# A nanobody against a Streptomyces LysM protein

The target is a LysM peptidoglycan-binding domain-containing protein from Streptomyces, or possibly one domain of it.

Target sequence: MTGHQADRPTDPQLARAPGSPSTRQLWVVVRGDSLQSIAARHSGRVADWRRIAELNGIDDPSGLRPGRTLLLPGPAEY

Starting nanobody: AVQLQASGGGFVQPGGSLRLSCAASGFTSSNAAVGWFRQAPGKEREFVSYIIWNNGKTYYEDSVKGRFTISRDNSKNTVYLQMNSLRAEDTATYYCAAHVVVTSGGRPTFKLYWGQGTQVTVSS

Structure prediction before any mutation:
């Protein structure tokens, strides 16, 4: 069904609750990821990488290694 | 406390298959990634695969993609790594790992847990 490409299990807009940390999702860093590419992919805004870094206590974004698990802010937390 | 027990390692010829198991206990299922790292002698421990506990999304290191499959049995709190088309370069100690995230009032606590290693040896 062509209308179901944005199915709700992975759509952060459907998981959104104002001010709730329970809408935060995990992301596993893979080869080629940067905070910037992850932010662009998940929030649509490259600049949101700073929010991801803050939430995860990342001081050196260039030190991301595959297998690092990140907590992504919920939609209402950007 | 989180406990991880890995099993299923062994000796296999190139092209063979093995299935690793990791019994996981002691954590809630809402914000955890569980999976596998491996370490060959003289090399750094490297990421192999993770599965996100609550939604089943999977992640793989490039060199194992298409050959290894990670899965979870909800009824047994067990994570599996099906390793097919094994190669000599897959020889390593494999470690089950869990990243468990606990948040309270918006402040996350990140804990990394390791199981004991299980040896996988691929040799003719």

The site centres on two target strands, Leu26–Val29 and Gly67–Leu71, rich in hydrophobic side chains and bordered by arginine-bearing loops. Numbering runs sequentially along each chain and follows no antibody scheme.

All structures and binding outcomes here are computational estimates, and none has been measured. Each round makes one or two swaps in the incumbent, the best design so far, and is judged against it.

## The binder's loops over the target's strands

Q: Round 1 makes Tyr59→Lys in CDR2, where the tyrosine rests on the target's Val28 and Val30. What happens?

A: Predicted binding is reduced, and the variant cannot be placed reliably on the target. A flexible, charged lysine probably covers the two valines less well than an aromatic ring.

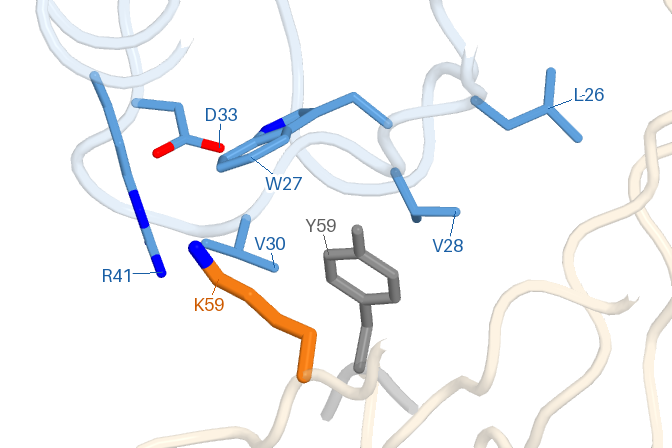
Tyr59→Lys near target Val28 and Val30, with the old side chain gray, the new one orange and target residues blue. Throughout, dashed lines are the polar contacts of just the one model drawn; the discussion ignores those that don't recur across predictions.

Q: Ala32 in CDR1 only grazes the target's Leu26. How does Ala32→Glu fare in round 2?

A: Predicted binding is essentially unchanged, so alanine stays. Glutamate makes the same faint contact, suggesting that its charge can remain in solvent.

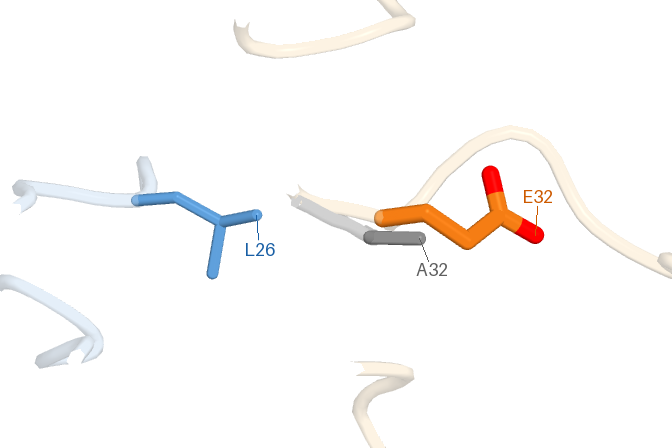
Ala32→Glu beside target Leu26.

Q: Round 3 tries Ala33→Ile in CDR1. The alanine lightly touches the target's Leu26, Val28 and Thr69. What does a larger side chain do?

A: It reduces predicted binding and leaves no dependable model of the complex. The space between the two proteins may be too tight for a branched residue.

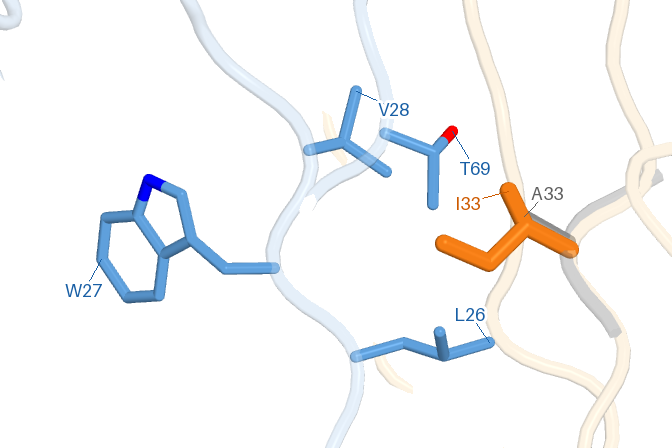
Ala33→Ile laid onto the earlier design's pose, near target Leu26, Val28 and Thr69.

Q: Val101 in CDR3 lies against the target's Leu71. What follows from Val101→Ile in round 4?

A: The swap leaves predicted binding about the same, and valine is retained. Isoleucine leans on the target's Leu26 instead, plausibly trading one hydrophobic contact for a similar one.

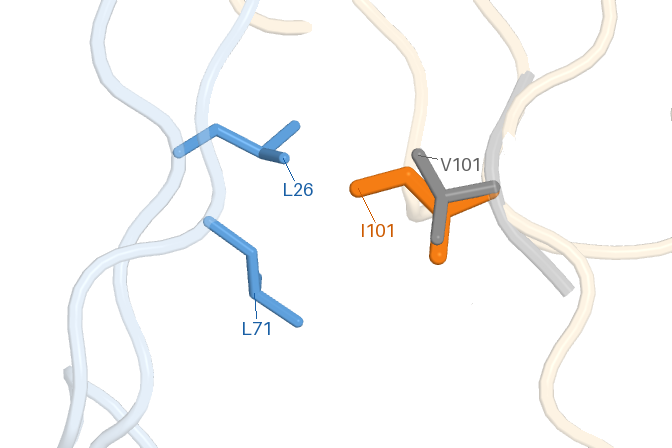
Val101→Ile with target Leu26 and Leu71, the old binder laid onto the new pose.

Q: Round 5 brings Tyr50→Trp to CDR2, where tyrosine meets the target's Val28. How do the two aromatics compare?

A: With tryptophan, predicted binding is reduced and the binder's placement is uncertain. The double ring may not fit where the single ring sits.

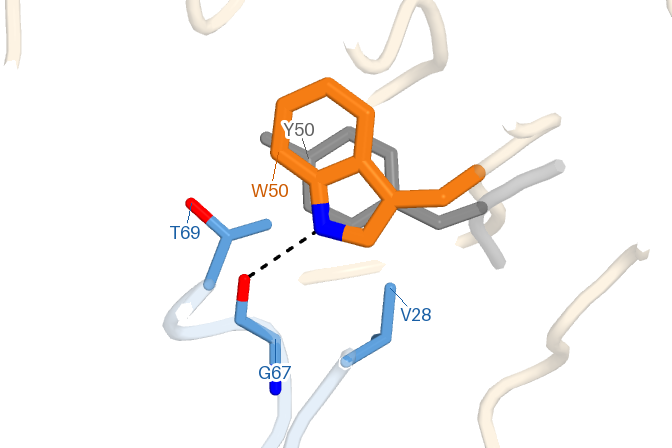
Tyr50→Trp near target Val28, Gly67 and Thr69.

Q: Round 6 pairs Ala32→Met with His99→Tyr. The alanine brushes the target's Leu26, while the CDR3 histidine packs against and hydrogen-bonds to its Thr69. What is the result?

A: Together they reduce predicted binding, and no clear arrangement emerges. Tyrosine could disturb the fit at Thr69, but the effects of the two swaps cannot be separated.

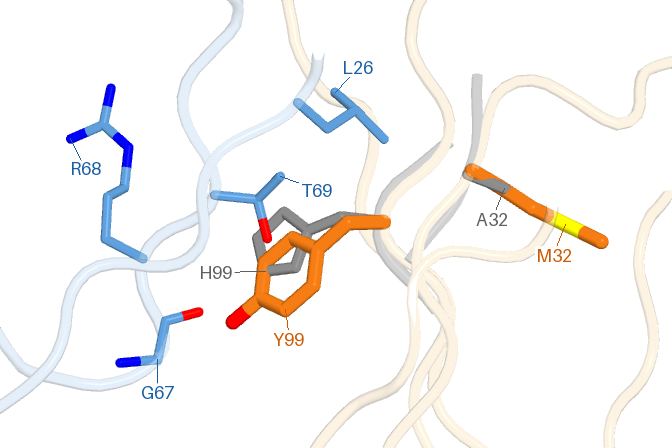
Ala32→Met and His99→Tyr laid onto the earlier design's pose, near target Leu26 and Thr69.

Q: In round 7, Ala32→Pro replaces the same alanine at the fringe of the target's Leu26. What does proline do?

A: Predicted binding is reduced, with no trustworthy contacts to inspect. Since glutamate is tolerated here, the likely cause is proline's constrained backbone distorting CDR1.

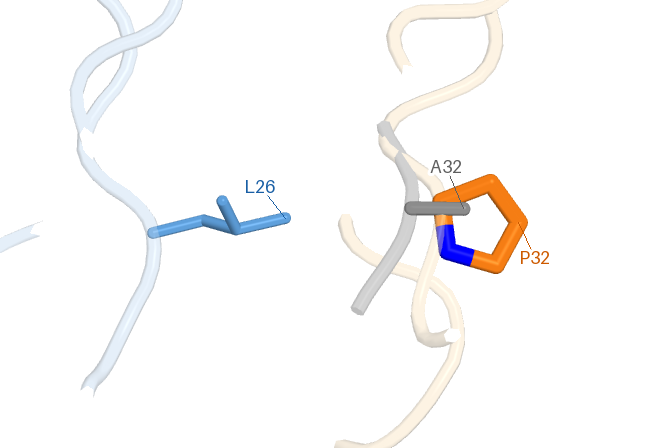
Ala32→Pro laid onto the earlier design's pose, beside target Leu26.

Q: Round 8 makes Tyr59→Glu over the target's Val28 and Val30. How does a negative charge fare?

A: It reduces predicted binding, and the model finds no convincing pose. Both charges now do worse than tyrosine, which points to loss of the ring's packing.

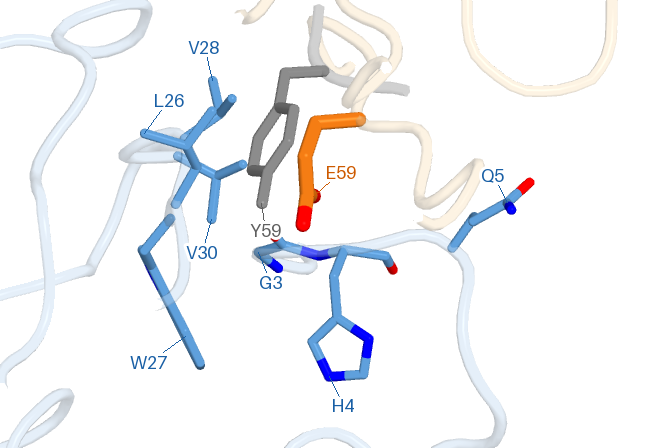
Tyr59→Glu near target Trp27, Val28 and Val30.

Q: What comes of Ala33→Phe in round 9, where alanine just reaches the target's Leu26, Val28 and Thr69?

A: Predicted binding is reduced, and the complex is poorly defined. As with isoleucine, crowding seems to outweigh any gain from added hydrophobic surface.

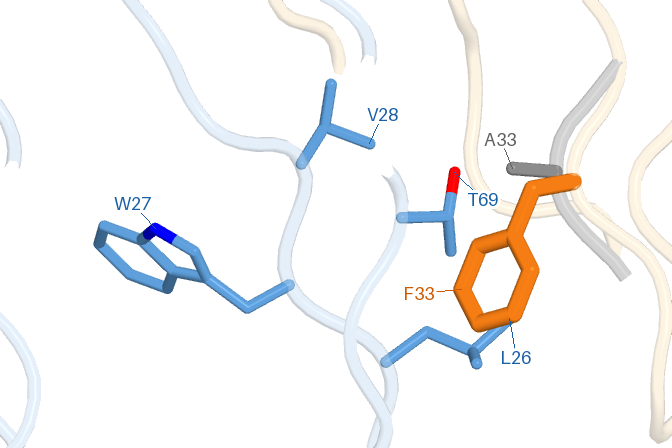
Ala33→Phe laid onto the earlier design's pose, near target Leu26, Val28 and Thr69.

Q: Asn31 in CDR1 skims the target's Leu26 and Leu71. What does Asn31→Val do in round 10?

A: Despite the nearby leucines, predicted binding is reduced and no reliable pose results. The contacts do not explain this, though asparagine may help shape the loop. The starting design remains the incumbent.

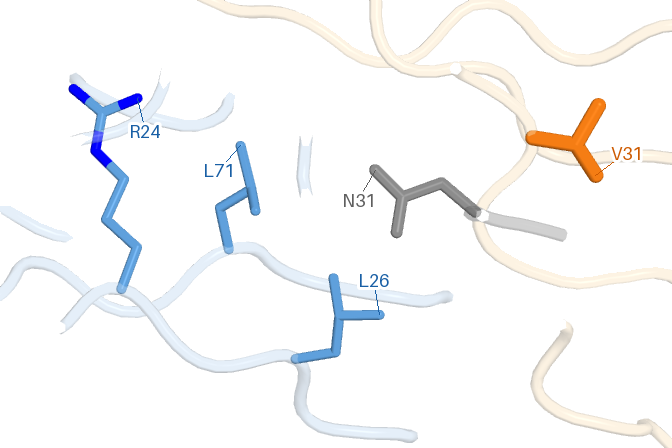
Asn31→Val near target Arg24, Leu26 and Leu71.

## CDR3, from the target's Arg24 to its Thr69

Q: Round 11 makes Gly106→Gln at a glycine in glancing contact with the target's Arg24. What does adding a side chain do?

A: Predicted binding is improved, and Gln106 is carried forward. It only brushes the target's Arg24 and Leu55, but the backbone of the binder's Gly105 gains a hydrogen bond to Arg24. Replacing a flexible glycine may steady the loop.

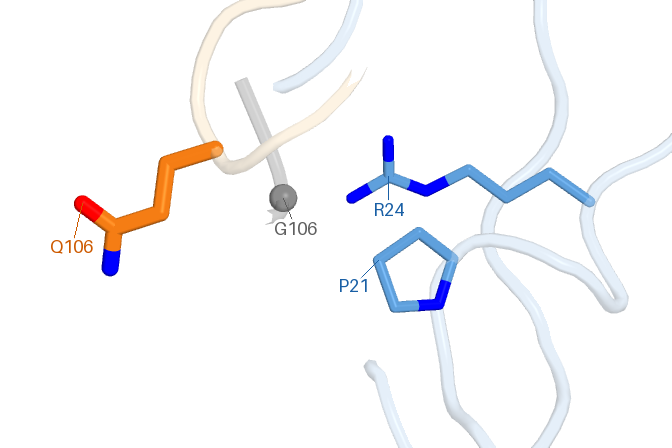
Gly106→Gln near target Pro21 and Arg24.

Q: Round 12 combines Pro108→Asp and Thr109→Phe. The proline sits against the target's Leu55 and Leu71, and the threonine has no lasting target contact. How does the pair fare?

A: The pair improves predicted binding, and both swaps enter the incumbent. Asp108 forms a salt bridge with the target's Arg24 and still meets Leu71, while Phe109 finds no consistent partner. The binder shifts, bringing its Phe37 onto target Gly67 and its Val101 onto target Leu26, and losing the Gly105 hydrogen bond. Charge pairing is a plausible cause, but neither swap is tested alone.

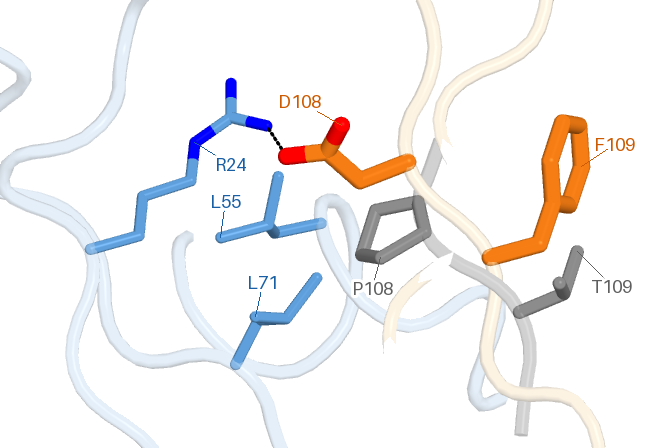
Pro108→Asp and Thr109→Phe near target Arg24, Leu55 and Leu71.

Q: The binder's His99 now rests on the target's Thr69. What is the effect of His99→Gln in round 13?

A: Predicted binding is greatly reduced. Glutamine still touches Thr69, but the binder moves and its Phe37 leaves the target's Gly67. Histidine's compact ring may support an orientation that a flexible amide cannot.

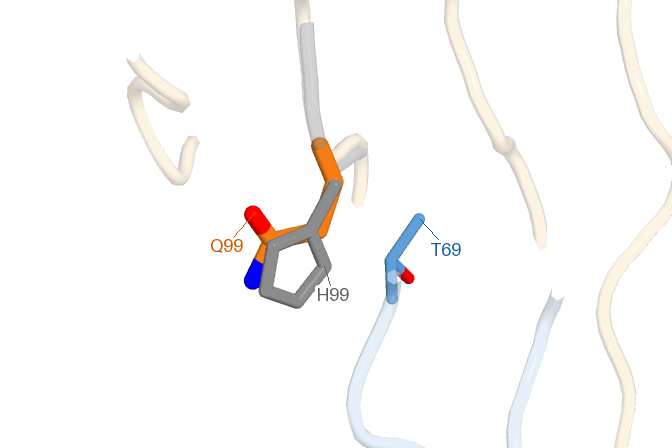
His99→Gln at target Thr69, the old binder laid onto the new pose.

## Around the target's Leu26, Val28 and Thr69

Q: Round 14 tries Ala32→Phe, with the alanine still scarcely touching the target's Leu26. What does a ring do here?

A: It improves predicted binding, so Phe32 is kept. Its contact with Leu26 remains marginal, and the binder's Asn31 stops packing against that leucine. The contacts offer no explanation for the gain.

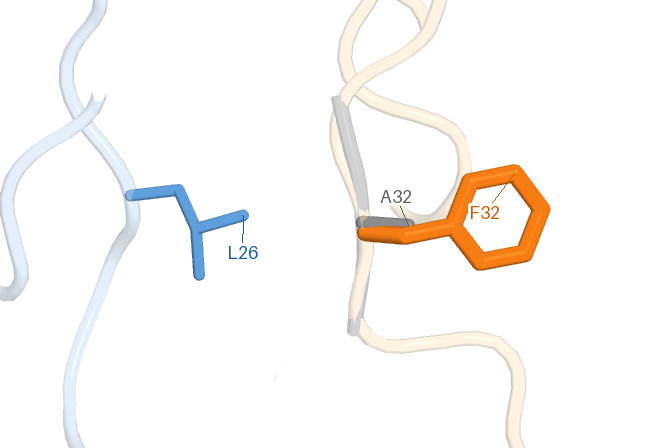
Ala32→Phe beside target Leu26, the old binder laid onto the new pose.

Q: The incumbent's Tyr59 covers the target's Trp27, Val28 and Val30. How does Tyr59→Arg do in round 15?

A: Predicted binding is sharply reduced, without a credible bound structure. Like lysine and glutamate, arginine is probably a poor substitute for a ring on this nonpolar patch.

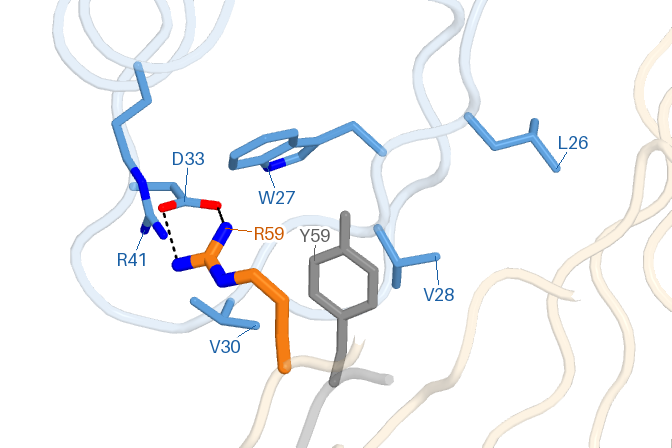
Tyr59→Arg near target Trp27, Val28 and Val30.

Q: Round 16 joins Trp53→Leu with His99→Gln. The CDR2 tryptophan makes no persistent target contact, and the histidine lies on the target's Thr69. What happens?

A: Predicted binding is greatly reduced, and the docking is unresolved. His99→Gln caused a large loss alone and may suffice here, so the role of Trp53 remains unknown.

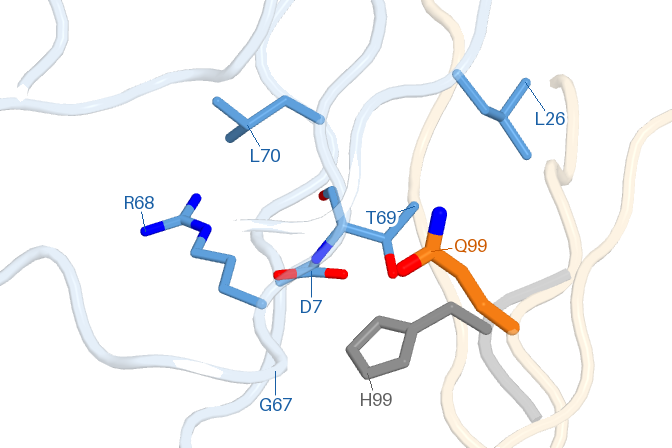
His99→Gln, with the variant laid onto the earlier design's pose, near target Gly67, Arg68 and Thr69.

Q: Round 17 makes Phe32→Ala and Val101→Ile. The phenylalanine grazes the target's Leu26, and the valine packs against it. What is the outcome?

A: The combination strongly reduces predicted binding, and the incumbent stands. Ala32 still grazes Leu26, while Ile101 contacts both Leu26 and Leu71. In a shifted pose, the binder's His99 hydrogen-bonds to target Thr69, its Gln106 forms a backbone-to-backbone hydrogen bond with target Arg16, and its Phe109 meets target Asp11. However, its Glu44 loses a salt bridge to target Arg65.

Added contacts therefore need not mean a better design. Rounds 4 and 14 make the removal of Phe32 the likelier cause, although isoleucine may behave differently in this background.

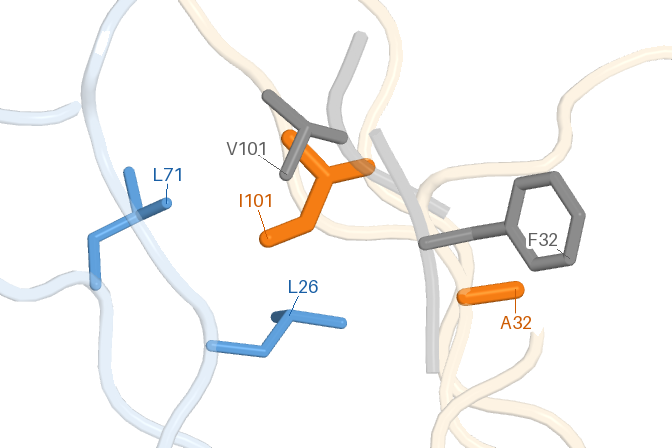
Phe32→Ala and Val101→Ile near target Leu26 and Leu71.

## The whole interface

The best design is the one from round 14, carrying Ala32→Phe, Gly106→Gln, Pro108→Asp and Thr109→Phe. Its predicted binding is greatly improved over the start, and its interface is modelled with moderate confidence.

Final nanobody: AVQLQASGGGFVQPGGSLRLSCAASGFTSSNFAVGWFRQAPGKEREFVSYIIWNNGKTYYEDSVKGRFTISRDNSKNTVYLQMNSLRAEDTATYYCAAHVVVTSGQRDFFKLYWGQGTQVTVSS

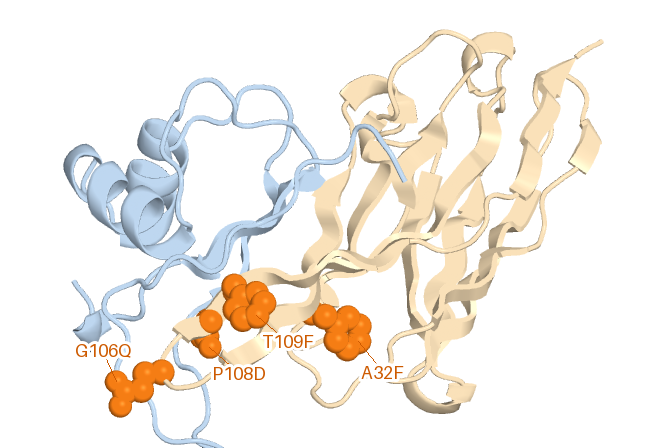
The final complex, with the target pale blue, the binder pale orange and side chains that differ from the start as orange spheres.

The predictions favor a binder that covers the target's two strands with aromatic and aliphatic side chains. The binder's Phe47, Tyr50 and Tyr59 gather around target Val28, its Ile52 and Val101 meet Leu26, and its Phe37 lies on Gly67. Its Phe110 spans target Leu26 and Thr69–Leu71, and its His99 sets a compact ring against Thr69.

Around this core, the favored design pairs acids with the target's arginines: Glu44 with Arg65, Glu61 with Arg31 and Asp108 with Arg24, the last introduced together with Phe109. Phenylalanine at binder position 32 and glutamine at 106 are also preferred, despite little direct contact.

In the binder, the predictions argue against charge at 59, bulk at 33, tryptophan at 50, proline at 32, valine at 31 and glutamine at 99.